Antibody Fv variants against translation initiation factor 2 subunit beta

The binder covered an acidic helix of translation initiation factor 2 subunit beta, the end of a neighbouring helix, and the loops flanking them. All structures and binding changes were predicted by computer, and none was measured.

Target: MEYDDMLDRAMEETPEIDGTSERFEVPDPDIRQEGNVTVYENFQSTCSRLGREDDHVMKFLQNDLGTSGHIDESGRVRLTGEFDATRIEASIDEYVDEFVLCSECGLPDTQLEREQGALLLRCEACGARSATSE

Starting Fv: VH: QVQLVQSGAEVKKPGASVKVSCKASGYTFFMRYIHWVRQAPGQGLEWMGWIRLKSGNTNYAQKVQGRVTMTADTSTSTAYMDLRSLRSDDTAVYYCARFRRRAGFQVWGQGTTVTVSS VL: DIVMTQTPLSLSVTPGQPASISCKSSQSVTNLYGGRYLYWYLQKPGQPPQLLIYEASKRASGVPDRFSGSGSGTDFTLKISRVEAEDVGIYYCMQGLQEPYTFGQGTKVEIK

Here is the predicted structure of the unmutated complex.
Amino acid sequence: MEYDDMLDRAMEETPEIDGTSERFEVPDPDIRQEGNVTVYENFQSTCSRLGREDDHVMKFLQNDLGTSGHIDESGRVRLTGEFDATRIEASIDEYVDEFVLCSECGLPDTQLEREQGALLLRCEACGARSATSE
Amino acid sequence: QVQLVQSGAEVKKPGASVKVSCKASGYTFFMRYIHWVRQAPGQGLEWMGWIRLKSGNTNYAQKVQGRVTMTADTSTSTAYMDLRSLRSDDTAVYYCARFRRRAGFQVWGQGTTVTVSS
Amino acid sequence: DIVMTQTPLSLSVTPGQPASISCKSSQSVTNLYGGRYLYWYLQKPGQPPQLLIYEASKRASGVPDRFSGSGSGTDFTLKISRVEAEDVGIYYCMQGLQEPYTFGQGTKVEIK
């Protein structure tokens, strides 16, 4: 019941995000270099704005950038290699296009659902359901 | 479904400029990137660069750097490619296209023929 | 720049027979997670290119299963199990791992 309690509180406390196209904005990446490590400072808040799990977004970043990384204790992602803000922005934009925006109406009012092992994108605005790459 | 519709054919003299438009239509919350690819007669495909529609950020292939400007009007969902100081080897069909690294170039405009001749 | 080299550059095929096109890249187009940024396009006369294969082996929507792609690293192959008249055109491979994105020279496929 511990997990269900945490989920219930998270759902209740989730910020209401305006689903209109003019109000949906992905935060610009706040990127800092520490030698051969790229630090994504505002990673956790970006995931919150997307309404998506940190691990899912981070796994996508690793795949798309061709590197490895981890989420540190402060909710930042630390990626091996040097990636500038433009490259990180492009990667987040690809994530949004596949896992956040409805393929039919283009609105961000969507949820990911696991059904029979496949990950589906369900649009709450138009009711469309579509497959993702997973 | 997204469709890309381009402006019509152009005939230009060397030293002139050309501006090609690419209008997106269909269901898209916002078109994120538009890429431009050209093809000289009887030749292969050459990537020219992209524009990020929301921010206006661009990245150009080095071969055309300094002569190309890509712009966008998000209110009309239209991207533009302006190529200056035209040379005869700029004669080509110019395509706009939507690229996603995990899906490729799935959507192409119909192409705009630009002919540069004296 | 990653150079994409196709062989053959021209292919004349009896209808119903198989065809195979090779694409070699000057450096790997596979990332550390095995993602393959290799694409195949068909350009029919007077048309823009159309996507056939992405991620080296995945068919785009509406592409018949007689088309298949394979390969990894620097060596990739497009196979057509039974060439039909509608398959005539120029086939291009492309890498999308790093900019500038680059295409092979093309392989013209014709019916004998």

H: and L: mark the binder's heavy and light chains, and unprefixed residues belong to the target. Numbering is sequential along each chain. Each round edited the baseline, the best design up to that point.

1. L:Leu32Ile + L:Gly35Asn changed CDR-L1, where the leucine grazed Gly66 and the glycine had no lasting contact. For predicted binding, the pair was strongly beneficial and became the baseline. In a shifted pose, L:Ile32 rested against Gly66, and L:Asn35 hydrogen-bonded to the backbone and side chain of Asn63. The added amide plausibly anchored the loop, although neither edit was tested alone.

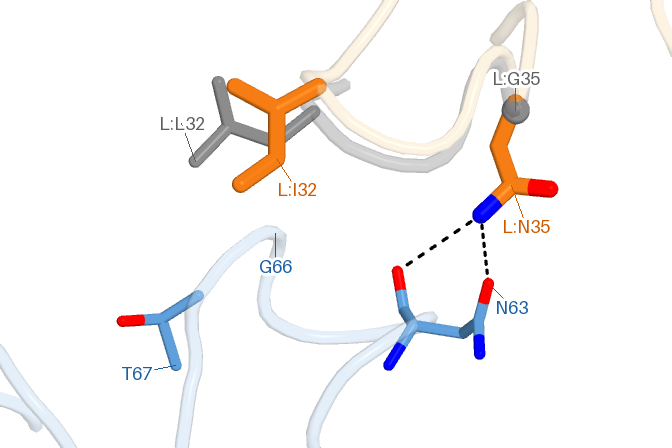
L:Leu32Ile + L:Gly35Asn near Asn63, Gly66 and Thr67, with old side chains in gray overlaid on the new pose, new ones in orange and target residues in blue. In every panel, a dashed line is a polar contact in that particular model; the discussion ignores those that don't recur across predictions.

2. L:Ile32Leu + L:Tyr33Phe altered the isoleucine against Gly66 and a tyrosine that lay across Gln62, Asn63, Gly66 and Thr67, hydrogen-bonding to the Thr67 backbone. With these edits, modelled binding would probably be severely compromised, so the baseline stayed. The variant could not be placed reliably. Losing the tyrosine's hydrogen-bonding hydroxyl may have mattered, as may the return to leucine.

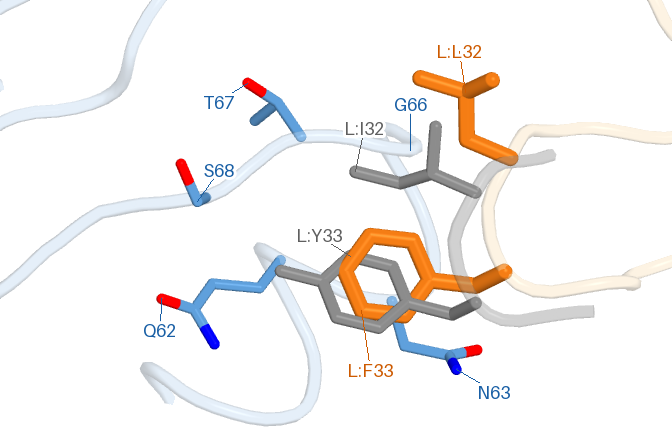
L:Ile32Leu + L:Tyr33Phe near Gln62, Asn63, Gly66 and Thr67.

3. H:Trp50Arg replaced a CDR-H2 ring that leaned on Thr86. It did essentially nothing to predicted binding and was not kept. The arginine found no stable partner, the pose moved, and H:Gln1 gained a hydrogen bond to the Ser103 backbone. The Thr86 contact seemed dispensable or easily offset.

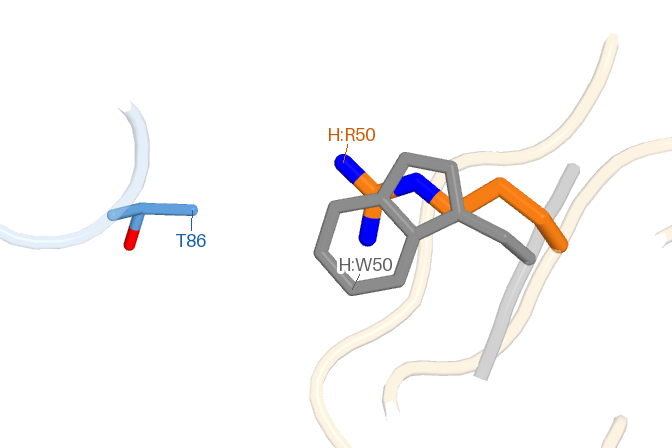
H:Trp50Arg beside Thr86.

4. H:Arg32Ile removed a CDR-H1 side chain that lay against Asp93 and formed a salt bridge with it. As far as computed binding went, the edit was beneficial, and it entered the baseline. The pose adjusted, but the isoleucine showed no persistent contact in this model, so the contacts left the gain unexplained.

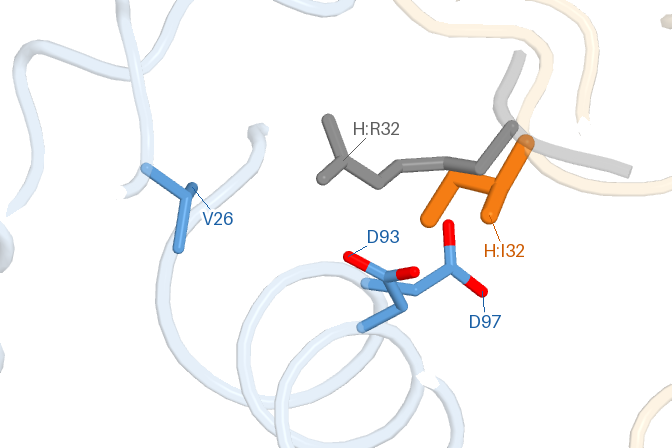
H:Arg32Ile near Val26, Asp93 and Asp97.

5. H:Arg98Tyr + L:Asn35Glu replaced a CDR-H3 arginine salt-bridged to Asp97 and the asparagine bonded to the Asn63 backbone. Binding would be expected to suffer greatly, and the pair was dropped. No dependable pose emerged. Removing a positive charge and adding a negative one probably suited this acidic surface poorly.

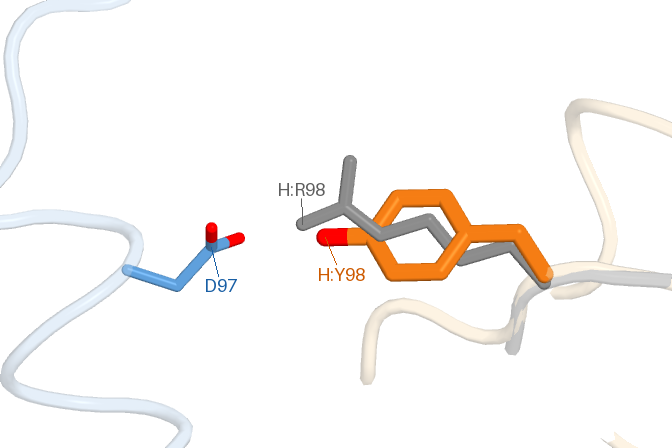
H:Arg98Tyr near Asp97, overlaid on the baseline pose.

6. H:Phe29Thr + H:Tyr33Lys exchanged two CDR-H1 aromatics. The phenylalanine touched Phe24, Leu107 and Pro108, while the tyrosine touched Ala90 and hydrogen-bonded to Asp93. The variant sharply reduced predicted binding and was set aside. Its placement was uncertain, but the loss of either ring's packing, or of the Asp93 bond, could have contributed.

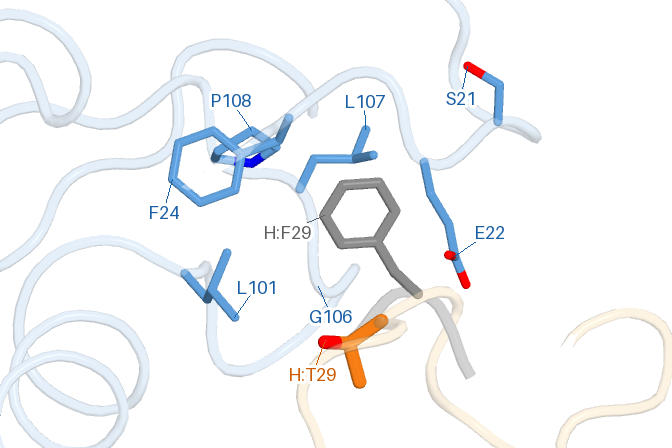
H:Phe29Thr near Phe24, Leu107 and Pro108, overlaid on the baseline pose.

7. H:Tyr33Phe + L:Asn35Phe changed the residues hydrogen-bonded to Asp93 and the Asn63 backbone, respectively. For modelled binding, this was highly detrimental, and the baseline stood. The complex had no trustworthy arrangement. A phenylalanine side chain can make neither bond, which suggested that at least one polar group was needed, though bulk at L:35 might also have interfered.

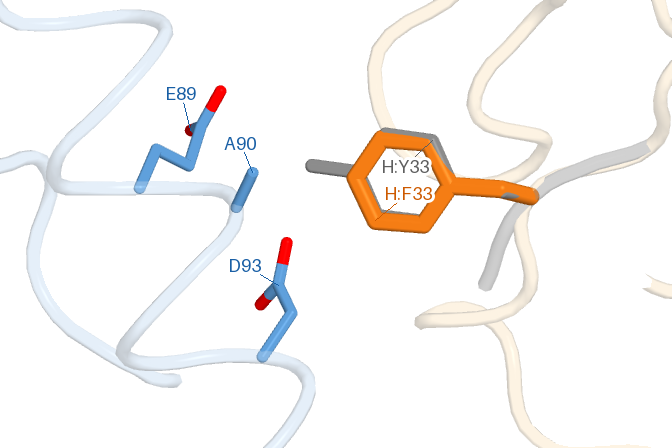
H:Tyr33Phe near Glu89, Ala90 and Asp93, overlaid on the baseline pose.

8. H:Met31Ile + H:Ala103His altered CDR-H1 and CDR-H3 residues that had no regular contact with the target. With both made, predicted binding would probably improve, and they were carried forward. H:His103 hydrogen-bonded to Glu98, while H:Ile31 remained unengaged. H:Arg100 gained a Glu98 salt bridge and a bond to the Asp97 backbone, H:Tyr27 met Glu104, and H:Tyr33 left Ala90. Closer pairing with the acidic helix may have explained the joint gain.

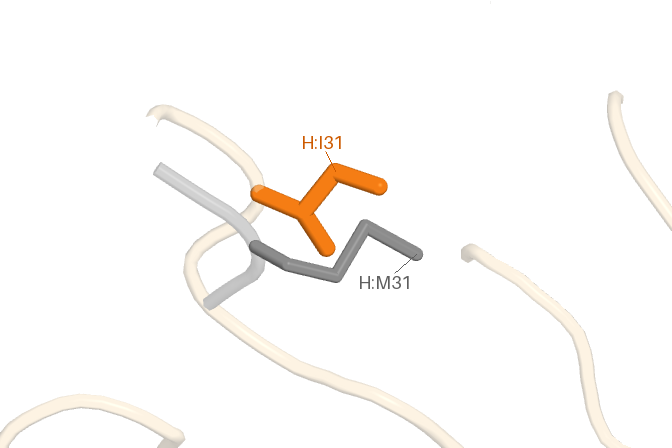
H:Met31Ile, with no target residue close enough to draw.

9. H:Ile32Asn replaced an isoleucine that now nestled among Asp93, Val96, Asp97 and Leu101. Relative to the baseline, it reduced computed binding, so isoleucine stayed. The asparagine held no contact. As the pose shifted, H:Lys54 lost its Phe24 bond and H:Arg101 its Glu94 packing, though H:Tyr33 regained Ala90. A polar amide was probably a poor match for the nonpolar Val96 and Leu101.

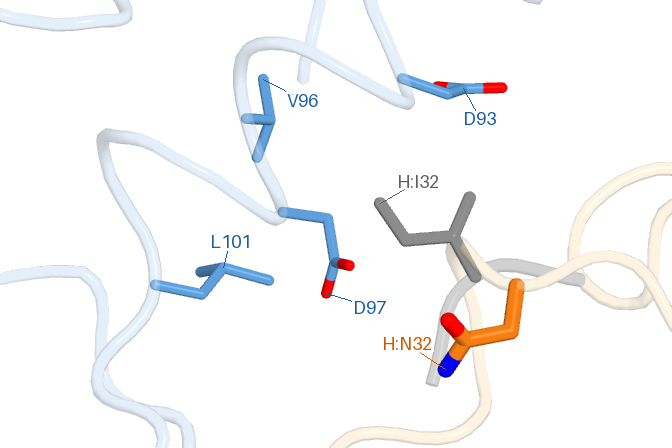
H:Ile32Asn among Asp93, Val96, Asp97 and Leu101.

10. H:Arg100Trp + L:Tyr37Phe changed the arginine engaging Asp97 and Glu98, and a CDR-L1 tyrosine that brushed Asn63 and Asp64. In terms of predicted binding, the pair was very detrimental and was discarded. In the altered pose, the tryptophan still touched and hydrogen-bonded to Asp97, and the phenylalanine skimmed Asp64. The missing Glu98 salt bridge was a plausible cause, though the edits were not separated.

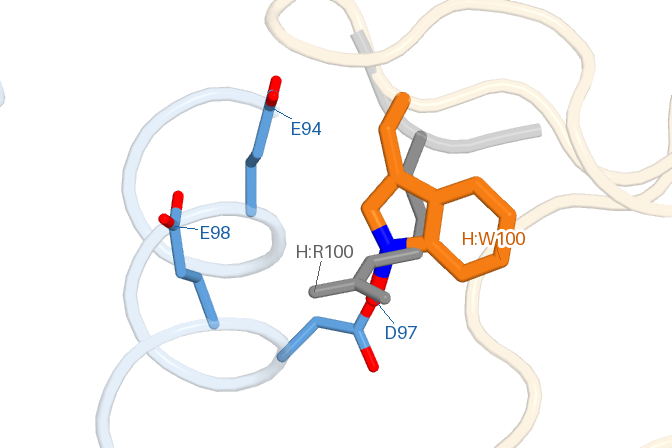
H:Arg100Trp near Glu94, Asp97 and Glu98.

11. H:Ile32Tyr + H:Lys54Ser replaced the isoleucine beside Val96 and Leu101, and a CDR-H2 lysine hydrogen-bonded to the Ser21 and Phe24 backbones. Modelled binding would probably be compromised by this pair, which was not adopted. Neither new residue held the target, and the pose moved. H:Ile31 reached Leu101, but H:Tyr27 left Glu104 and Cys105, and H:Arg100 lost its backbone bond. The new tyrosine may have been too bulky.

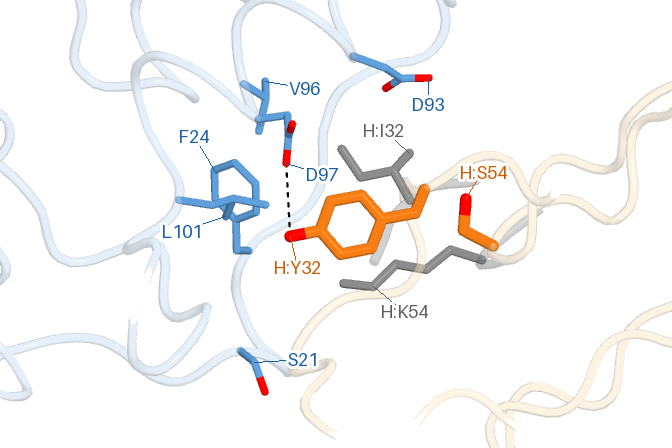
H:Ile32Tyr + H:Lys54Ser near Ser21, Phe24, Val96 and Leu101.

12. H:Lys54Ser alone removed the lysine that reached Ser21 and Phe24. It made essentially no difference to predicted binding, and the baseline was retained. The serine formed no replacement contacts. Those backbone bonds therefore appeared expendable, pointing to H:Ile32Tyr as the liability in round 11.

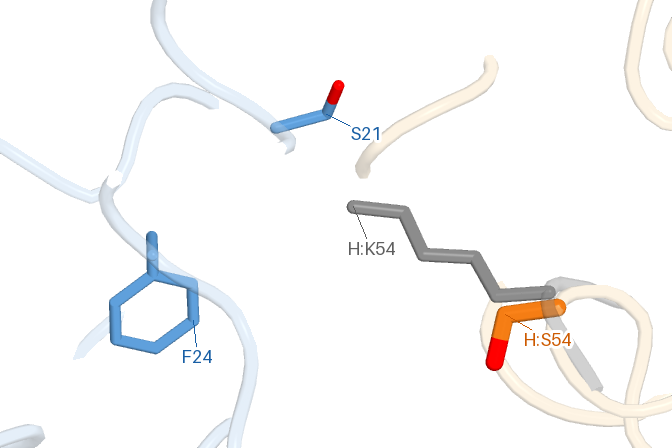
H:Lys54Ser near Ser21 and Phe24.

13. L:Asn31Val + L:Asn35His exchanged both CDR-L1 asparagines bonded to the Asn63 backbone. For computed binding, the change was strongly detrimental and was not kept. Both replacements only grazed Asn63. The pose shifted, bringing H:Phe30 onto Phe24 while L:Tyr33 lost its packing against Gln62 and Thr67. The amides probably helped hold the whole loop in place.

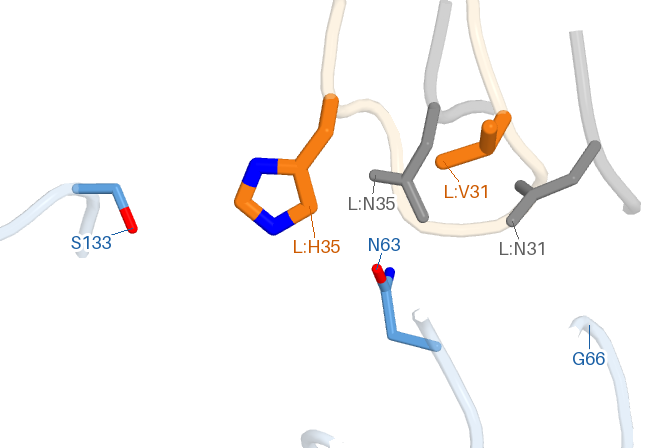
L:Asn31Val + L:Asn35His near Asn63, Gly66 and Ser133.

14. H:Tyr27Val + H:His103Gln changed a CDR-H1 tyrosine that touched Glu104 and Cys105 and bonded to the Ser103 backbone, along with the histidine bonded to Glu98. Binding would be expected to remain about the same, so the baseline stood. The valine brushed Ser103 and Glu104, and the glutamine had no steady partner. H:Ile31 took over Asp93 packing from H:Ile32, H:Tyr33 met Ala90, and H:Arg100 lost contacts with Asp97. Neither original side chain seemed essential, perhaps because neighbours compensated.

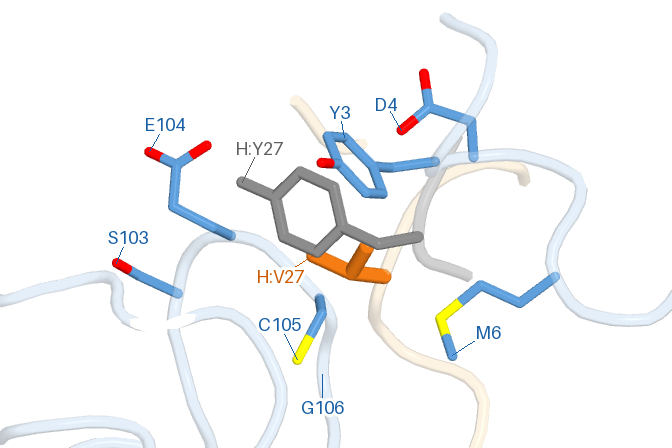
H:Tyr27Val near Ser103, Glu104 and Cys105.

15. H:Arg100Gly removed the side chain that lay against Asp97, bonded to its backbone and salt-bridged Glu98. This single edit greatly reduced predicted binding, and arginine was retained. No reliable pose was found. The arginine was likely a charged anchor, although glycine may also have loosened CDR-H3.

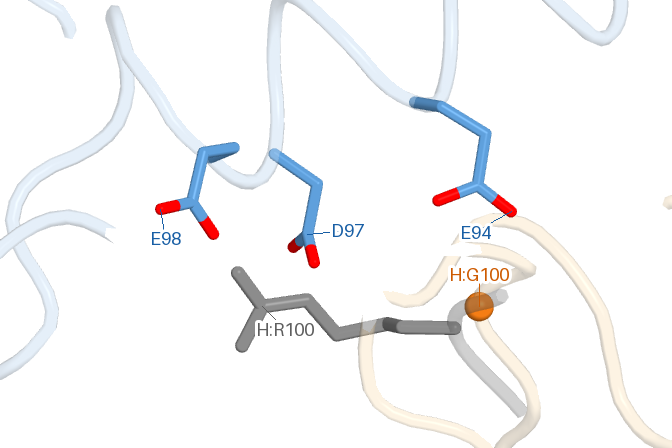
H:Arg100Gly near Glu94, Asp97 and Glu98.

16. H:Tyr27Gly + H:Tyr33Phe removed the ring lying along Ser103 to Cys105 and the hydroxyl bonded to Asp93. As for modelled binding, the pair was severely detrimental and was left out. The glycine made no lasting contact, the phenylalanine touched Ala90 instead of Asp93, and H:Lys54 and H:Arg100 lost their bonds to the Phe24 and Asp97 backbones. Given rounds 7 and 14, the hydroxyl was the likelier cause, but added flexibility from glycine could not be excluded.

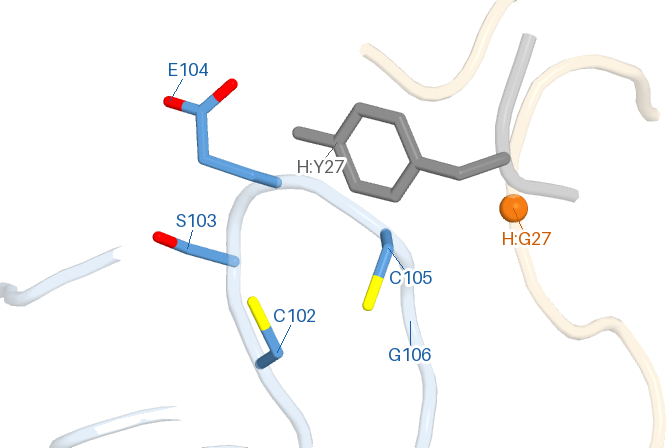
H:Tyr27Gly near Ser103, Glu104 and Cys105.

The best design overall came from round 8 and carried H:Met31Ile + H:Arg32Ile + H:Ala103His + L:Leu32Ile + L:Gly35Asn. Its interface was confidently modelled, and its predicted binding ranked far above that of the start.

Final Fv: VH: QVQLVQSGAEVKKPGASVKVSCKASGYTFFIIYIHWVRQAPGQGLEWMGWIRLKSGNTNYAQKVQGRVTMTADTSTSTAYMDLRSLRSDDTAVYYCARFRRRHGFQVWGQGTTVTVSS VL: DIVMTQTPLSLSVTPGQPASISCKSSQSVTNIYGNRYLYWYLQKPGQPPQLLIYEASKRASGVPDRFSGSGSGTDFTLKISRVEAEDVGIYYCMQGLQEPYTFGQGTKVEIK

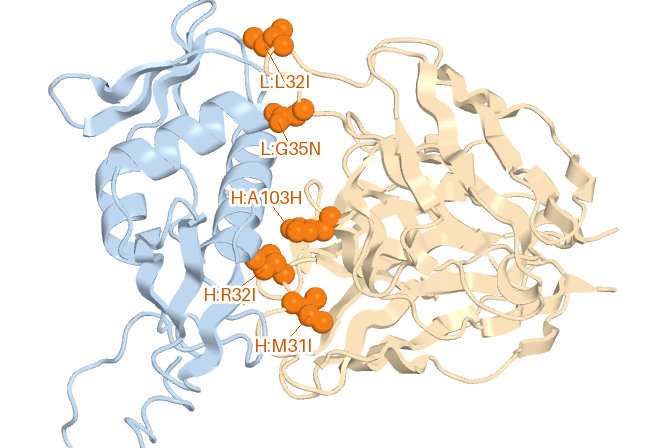
The final complex, with the target in pale blue, the binder in pale orange and side chains that differ from the start as orange spheres.

Along the acidic helix, the predictions favored positive side chains, most clearly H:Arg100 against Asp97 and Glu98. H:Arg98 also paired with Asp97, and the unedited H:Arg52 with Glu89 and Asp93. At H:32, beside Val96 and Leu101, they instead preferred a compact hydrophobic residue, with isoleucine outranking arginine, asparagine and tyrosine. Evidence from paired edits favored hydrogen-bond donors elsewhere: H:Tyr33 for Asp93, L:Asn31 and L:Asn35 for the Asn63 backbone, and L:Tyr33 for the Thr67 backbone, with L:Ile32 packed alongside. H:27, H:50, H:54 and H:103 each tolerated a substitution. The changes to avoid were stripping charge from CDR-H3, putting polar or bulky residues at H:32, and removing the hydroxyls and amides that met Asp93, Asn63 and Thr67.